The target is a helix-turn-helix transcriptional regulator from Pseudomonadota: MENYSCFALDRTFAALSEPTRRTILNQLVRGQEVTVTELARHLPIKLPTVLKHLNVLTQAGLVEREKRGRTVRVRLTPDPLKEAADWLTRYEGFWTQSLDRLTEIAEAREDAKRSSERKSPPKARGRS

The starting nanobody, numbered sequentially along its chain: EVQLVESGGGLVQAGGSLRLSCVASGITIRGRIMAWYRQPPGNERDWVATILGIFIDYADSVKGRFTVSRDNAKNTLYLQMNSLEPEDTATYYCWDLHKKIWGQGTLVTVSS

Folding the sequences together gives this model.
Amino acid sequence: MENYSCFALDRTFAALSEPTRRTILNQLVRGQEVTVTELARHLPIKLPTVLKHLNVLTQAGLVEREKRGRTVRVRLTPDPLKEAADWLTRYEGFWTQSLDRLTEIAEAREDAKRSSERKSPPKARGRS
Amino acid sequence: EVQLVESGGGLVQAGGSLRLSCVASGITIRGRIMAWYRQPPGNERDWVATILGIFIDYADSVKGRFTVSRDNAKNTLYLQMNSLEPEDTATYYCWDLHKKIWGQGTLVTVSS
Repeated sequence: MENYSCFALDRTFAALSEPTRRTILNQLVRGQEVTVTELARHLPIKLPTVLKHLNVLTQAGLVEREKRGRTVRVRLTPDPLKEAADWLTRYEGFWTQSLDRLTEIAEAREDAKRSSERKSPPKARGRS
Repeated sequence: EVQLVESGGGLVQAGGSLRLSCVASGITIRGRIMAWYRQPPGNERDWVATILGIFIDYADSVKGRFTVSRDNAKNTLYLQMNSLEPEDTATYYCWDLHKKIWGQGTLVTVSS
């Protein structure tokens, strides 16, 4: 598990580090299944480059491709994104603890403007 | 067996608010990629919002008016709909991207 998670996370974050691949994933995260042709139409790059991006996403396990007649459909395989989001959330508590010391100083200033108690960074999203 | 059951739909005046619920069974919704869709009468299903862990993305037509939230203890996904407009009239569906299943839907009717 640990070796698999680290290796898979590396591929996931490497795949996410490129803007075009993030644009492709945004369309698919909406639960849409799109054709390769539709993806290429909405991107300022040529079809061979779109296919290279899709290969990277496929190798990271982030998309699946299925040939249906003359078209190739692309859809999200969501588990690696869930794993990456879980990993980021796991570190949220670490940053919250470090920021609490700074927040104590800032709260002396903010009490002049606000009277309501607020949760420091953990209020933002809670745990998940 | 995995099921998603939507509720909370009804008739509401323009400018009003409703909160929809999607109760899941057979899966634990924590951290899962889930979405809300809607199907206006006589039209295809339109994407409304997707939740990915703590990240949420909304269709432009609902940004600022709709809010998705998740209650892990109740295994329930919510859609808070404010400032409702007649064009929001639709059957609203919950979607689980992992199992690729839909709920049965709940009808929202917004009158002017």

All structures and binding outcomes here are computed predictions, not laboratory measurements.

## Step 1: R30S

With R30S, the binder is predicted to bind the target less well. The binder's Arg30, in CDR1, only grazes the target's Lys82, and the serine variant cannot be placed confidently on the target. So light a contact does not explain the loss. The starting design remains the current lead.

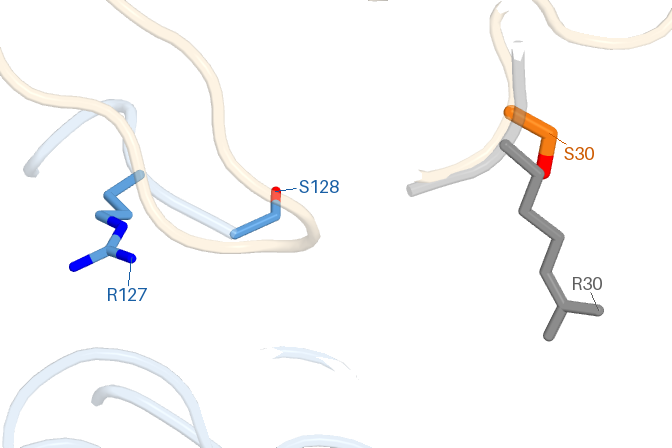
R30S near the target's Arg127 and Ser128, with the old side chain gray, the new one orange and target residues blue. In every panel, a dashed line is a polar contact in that particular model; the text goes by what most predictions agree on, which may be fewer bonds.

## Step 2: R30Y, G31F, I54F

Per the model, R30Y, G31F and I54F together lower affinity sharply. Binder positions 30 and 31 had brushed the target's Lys82, and Ile54 in CDR2 its Thr89. With aromatic rings at all three, no reliable binding pose emerges. The added bulk may crowd the interface, but no single edit can be blamed.

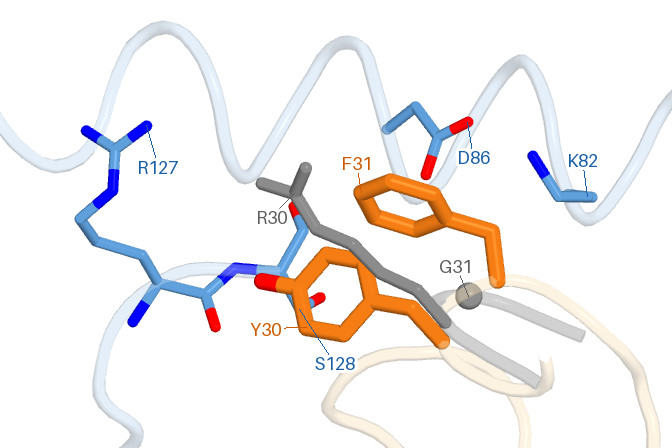
G31F and R30Y laid onto the earlier pose, with the target's Lys82, Asp86, Arg127 and Ser128.

## Step 3: G31N

G31N gives tighter computed binding. The binder's Gly31, lacking a side chain, only skimmed the target's Lys82. Asn31 rests against the target's Ala85 and hydrogen-bonds to Asp86 and Thr89 on the same helix. A short amide can both donate and accept hydrogen bonds, which probably suits these polar neighbors. This variant becomes the current lead.

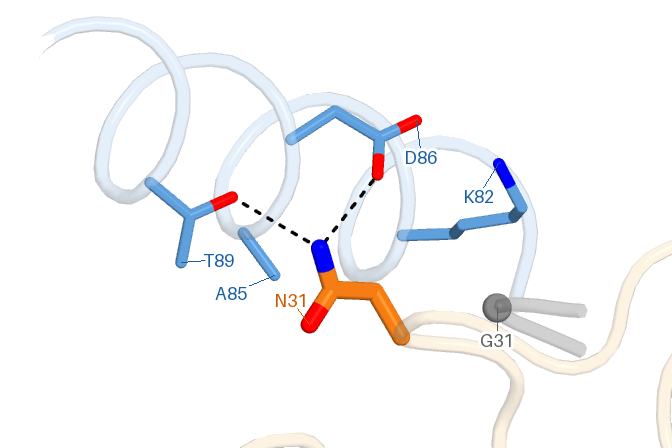
G31N with the target's Lys82, Ala85, Asp86 and Thr89.

## Step 4: R30W, N31F, L97I

For R30W, N31F and L97I, the predicted change in binding is a large decrease. The model no longer settles on a pose. Phenylalanine cannot make the hydrogen bonds of the binder's Asn31, which is one plausible cause. The other edits cloud the picture: Arg30 lay lightly against the target's Lys82, and Leu97 in CDR3 against its Val29, Leu76 and Pro78.

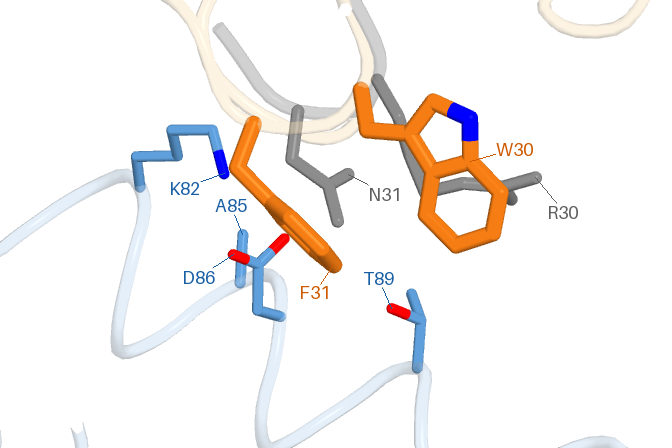
N31F and R30W laid onto the earlier pose, with the target's Lys82, Ala85, Asp86 and Thr89.

## Step 5: R32K, K100L

The R32K, K100L variant is dropped, with much weaker predicted binding. The binder's Arg32 had leaned on the target's Lys82, while its Lys100, in CDR3, sat near the target's equally positive Arg75. Keeping one charge and removing a possible repulsion looks harmless, yet the variant's placement becomes uncertain. The contacts leave this unexplained.

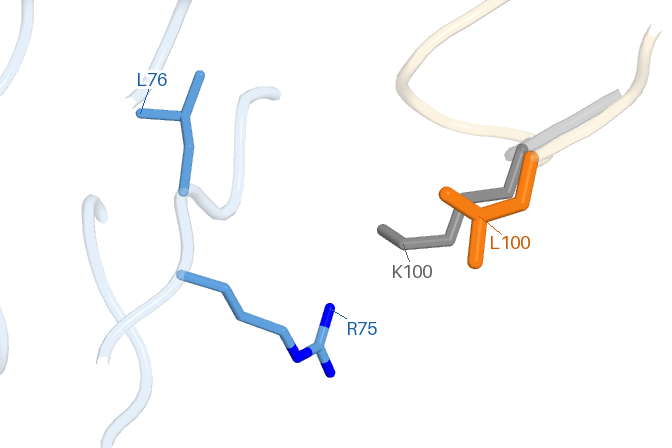
K100L laid onto the earlier pose, with the target's Arg75 and Leu76.

## Step 6: N31H, R32Q, K100D

If N31H, R32Q and K100D are made, the binder is expected to bind far worse. Aspartate at binder position 100 could in principle pair with the target's Arg75, but no dependable pose appears to show it. The variant also replaces Asn31 and Arg32, which both engage the target's helix, so any benefit from the charge reversal could be masked.

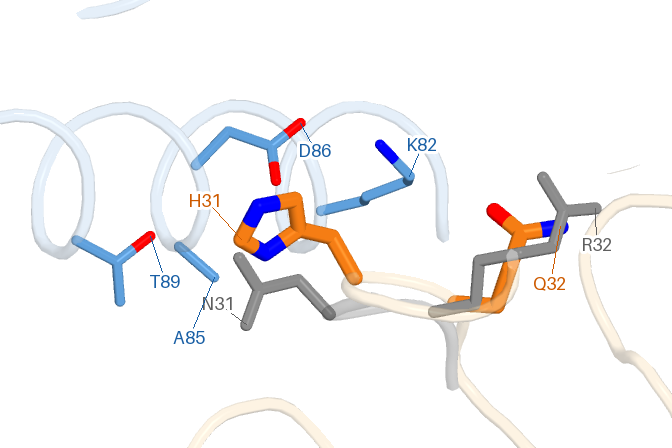
N31H and R32Q laid onto the earlier pose, with the target's Lys82, Ala85, Asp86 and Thr89.

## Step 7: I54L, D57W, L97M

According to the model, I54L, D57W and L97M together raise affinity. In CDR2, Trp57 trades Asp57's salt bridge with the target's Arg30 for contact with its Val29. In CDR3, flexible Met97 fits against the target's Val29, Leu76 and Pro78, which leucine hardly reached. The binder's Leu52 also settles against the target's Leu81, while position 54 has no steady contact before or after.

Better coverage of this hydrophobic patch is the likely benefit, though the credit cannot be divided. All three edits enter the current lead.

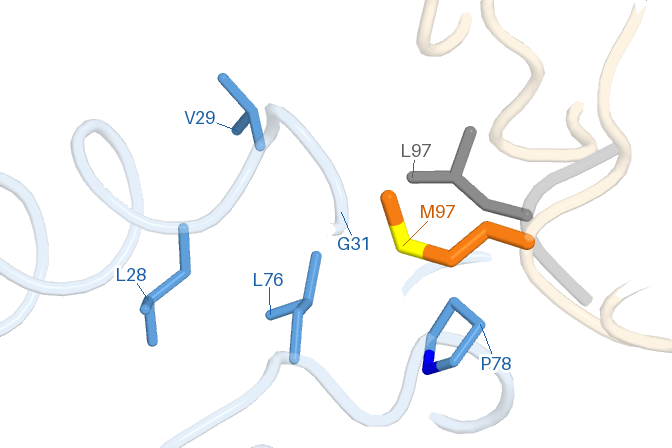
L97M with the target's Leu28, Val29, Gly31, Leu76 and Pro78.

## Step 8: R30S

Computed binding for R30S, now made on the current lead, is much weaker. The binder's Arg30 glances off the target's Lys82, Asp86 and Thr89, whereas serine holds no lasting contact. Nearby, Asn31 loses its packing against the target's Ala85 and Arg32 its packing against Lys82, although Leu52 picks up Ala85. This suggests that Arg30 helps position CDR1, so a residue with faint contacts can still matter.

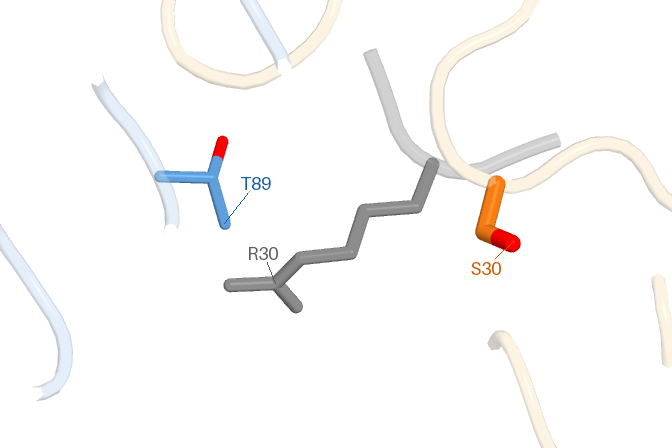
R30S with the target's Thr89.

## Step 9: T50Y, W57I, W95L

The modelled effect of T50Y, W57I and W95L is a steep fall in binding. The binder's Thr50, in CDR2, had touched the target's Val29 and hydrogen-bonded to its backbone. Trp57 also met Val29, and Trp95 in CDR3 lay against the target's Gly31. The variant has no trustworthy pose, perhaps because enlarging one side chain while shrinking two spoils the fit around this helix end and loop.

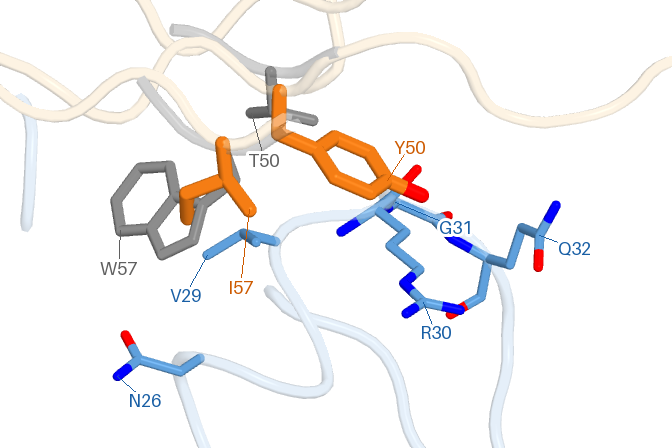
T50Y and W57I laid onto the earlier pose, with the target's Asn26, Val29, Arg30, Gly31 and Gln32.

## Step 10: T50V, L52T

The T50V, L52T variant is set aside, as it is predicted to bind far worse. Valine resembles the binder's Thr50 in shape but has no hydroxyl to offer the backbone of the target's Val29. Threonine is shorter and more polar than Leu52, which covered the target's Leu81. Either mismatch could be why the model cannot position this variant with confidence.

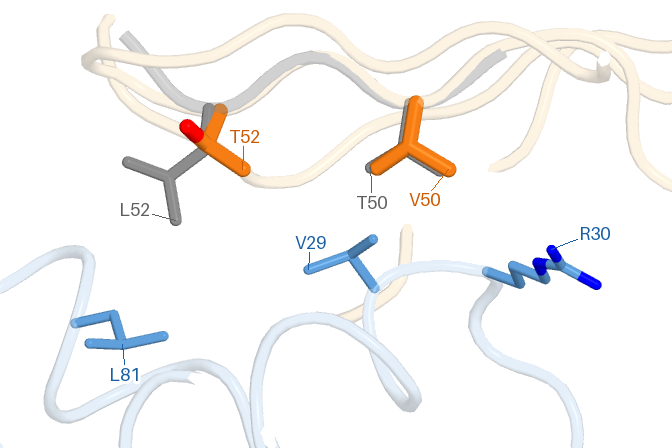
T50V and L52T laid onto the earlier pose, with the target's Val29, Arg30 and Leu81.

## Step 11: H98I

With H98I, the binder is expected to bind much less well. His98, in CDR3, sits against the target's Pro78 and Lys82 and hydrogen-bonds to its Asp79. Isoleucine keeps only a faint touch on Pro78.

The effect spreads: the binder's Arg32, Ile33 and Met97 lose their packing against the target's Lys82, Leu81 and Leu76, respectively, though Met97 gains the target's Gly31. Histidine's flat, polar ring appears to anchor this region in a way that a branched hydrocarbon cannot.

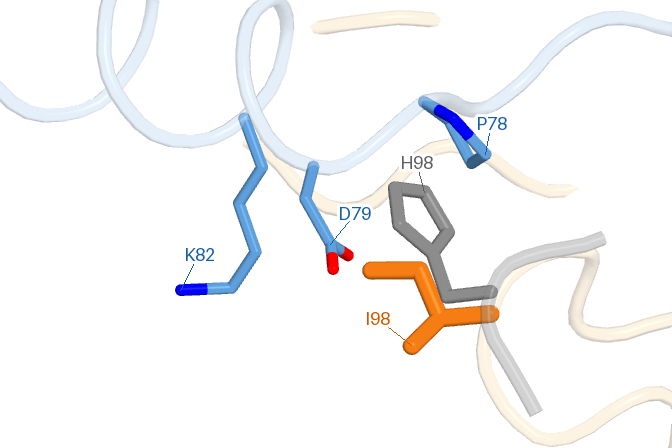
H98I with the target's Pro78, Asp79 and Lys82.

## Step 12: N31R, I33F

Per the model, N31R and I33F together cut affinity substantially. The binder's Arg31 forms a salt bridge with the target's Asp86, replacing asparagine's hydrogen bond, but gives up Ala85. Phe33 keeps isoleucine's contacts with the target's Pro78 and Leu81 and adds Leu76. These contacts look attractive and do not account for the result; the larger side chains may strain CDR1.

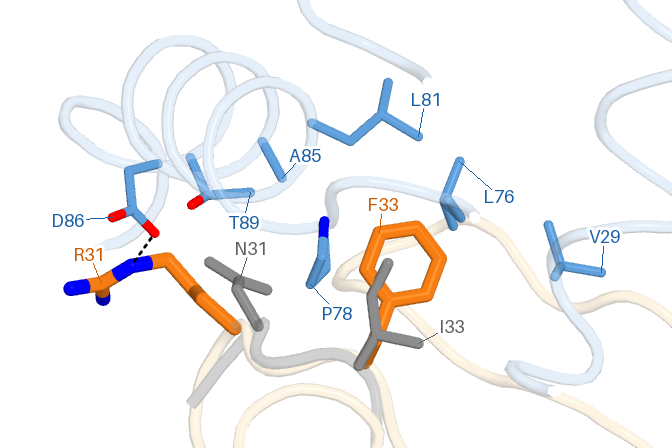
N31R and I33F with the target's Val29, Leu76, Pro78, Leu81, Ala85, Asp86 and Thr89.

## Step 13: L52F, K100R

L52F with K100R yields stronger computed binding. The binder's Phe52 spans the target's Leu81 and Ala85, where leucine reached only Leu81. Arg100 still faces a like charge in the target's Arg75, but now lies against it and hydrogen-bonds to the backbone of the target's Gly31. Met97 gains contact with that glycine too.

Arginine's flat guanidinium group can stack and donate hydrogen bonds, which may offset the repulsion. Either edit could drive the gain, and both join the current lead.

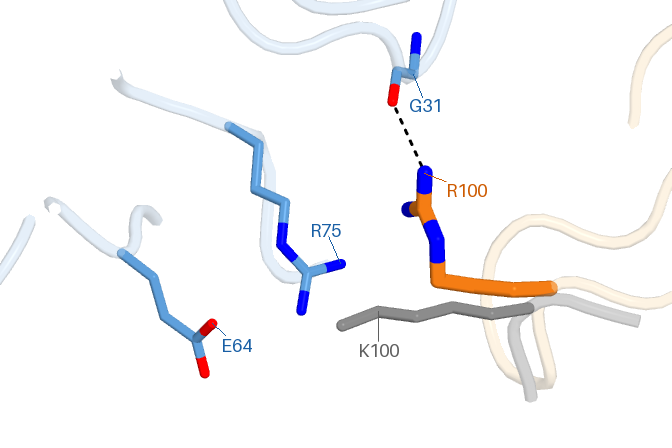
K100R with the target's Gly31, Glu64 and Arg75.

## Step 14: F52R, W57L, W95N

For F52R, W57L and W95N, the predicted change is a large loss of binding. Three binder aromatics go at once: Phe52 from the target's Leu81 and Ala85, Trp57 from its Val29, and Trp95 from its Gly31. No convincing pose remains. Losing these broad surfaces, and bringing a charge to a nonpolar spot, plausibly undermines the interface.

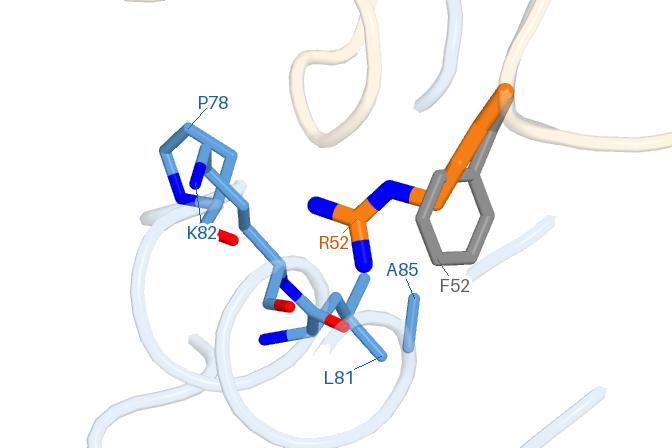
F52R laid onto the earlier pose, with the target's Pro78, Leu81, Lys82 and Ala85.

## Step 15: W57Y

The W57Y variant is not kept, since its predicted binding is weaker. The binder's Tyr57 still meets the target's Val29 and adds a hydrogen bond to Asn26, but Met97 loses contact with the target's Gly31. Tryptophan's larger ring system seems to be worth more here than the extra hydrogen bond.

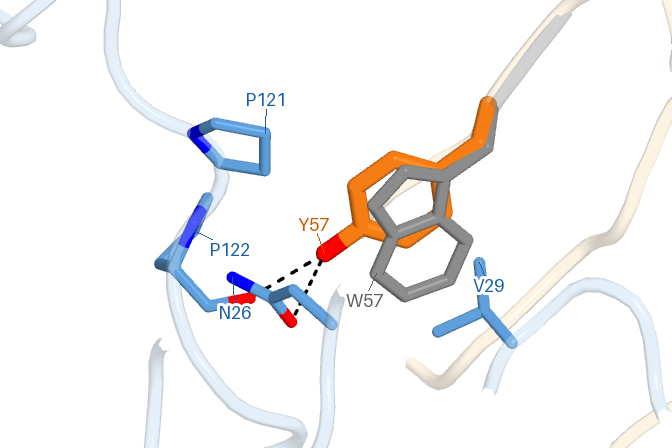
W57Y with the target's Asn26, Val29, Pro121 and Pro122, the old binder laid onto the new pose.

## Step 16: R32H, F52L, R100W

If R32H, F52L and R100W are made, predicted binding is far weaker. The binder's His32 still touches the target's Lys82, and Trp57 gains its Asn26. However, Leu52 retains only Leu81, giving up Ala85. Trp100 stays against the target's Arg75 without the like charge, but the hydrogen bond to the target's Gly31 disappears, as does Met97's contact there. These losses may outweigh any relief from repulsion.

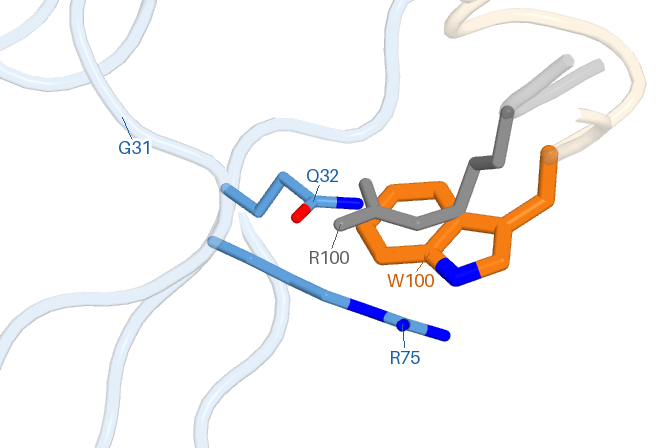
R100W with the target's Gly31, Gln32 and Arg75.

## The final design and what the target wants

The best design comes from step 13 and carries G31N, L52F, I54L, D57W, L97M and K100R. It has a confidently modelled interface and is predicted to bind far better than the start.

Its sequence is: EVQLVESGGGLVQAGGSLRLSCVASGITIRNRIMAWYRQPPGNERDWVATIFGLFIWYADSVKGRFTVSRDNAKNTLYLQMNSLEPEDTATYYCWDMHKRIWGQGTLVTVSS

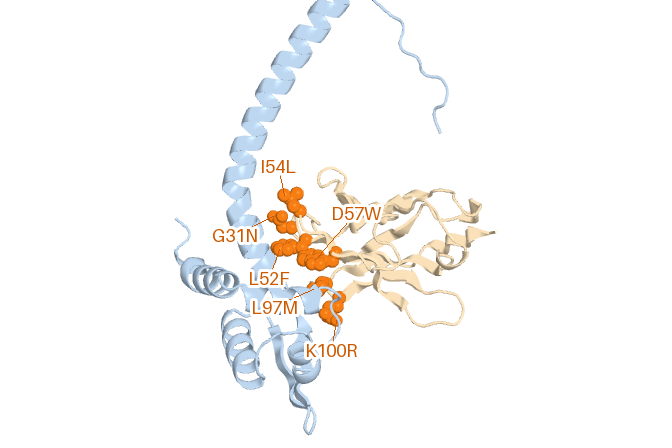
The whole final complex, with the target pale blue, the binder pale orange and side chains that differ from the start as orange spheres.

The predictions favor hydrophobic cover over the target's Val29, Leu76, Pro78, Leu81 and Ala85. The binder supplies it with Ile33, flexible Met97 and aromatic Phe52 and Trp57.

Around this patch, they favor well-placed polar groups: a short amide at binder position 31 for the target's Asp86 and Thr89, histidine at 98 for Asp79, and threonine at 50 for the backbone of Val29. The target's Arg30–Gly31 loop takes backbone hydrogen bonds from the binder's framework Tyr37 and from Arg100, with packing from Trp47 and Trp95. Positions 31, 57 and 98 have direct support from single edits, as does arginine at binder position 30, which appears to steady Asn31 and Arg32 against the target's helix.

The predictions argue against shortening the binder's Arg30 to serine, making His98 nonpolar or shrinking Trp57. Less certainly, because those edits came in groups, they disfavor bulky replacements in CDR1, polar residues at 52, and giving up Thr50, Trp95 or the positive residues at 32 and 100.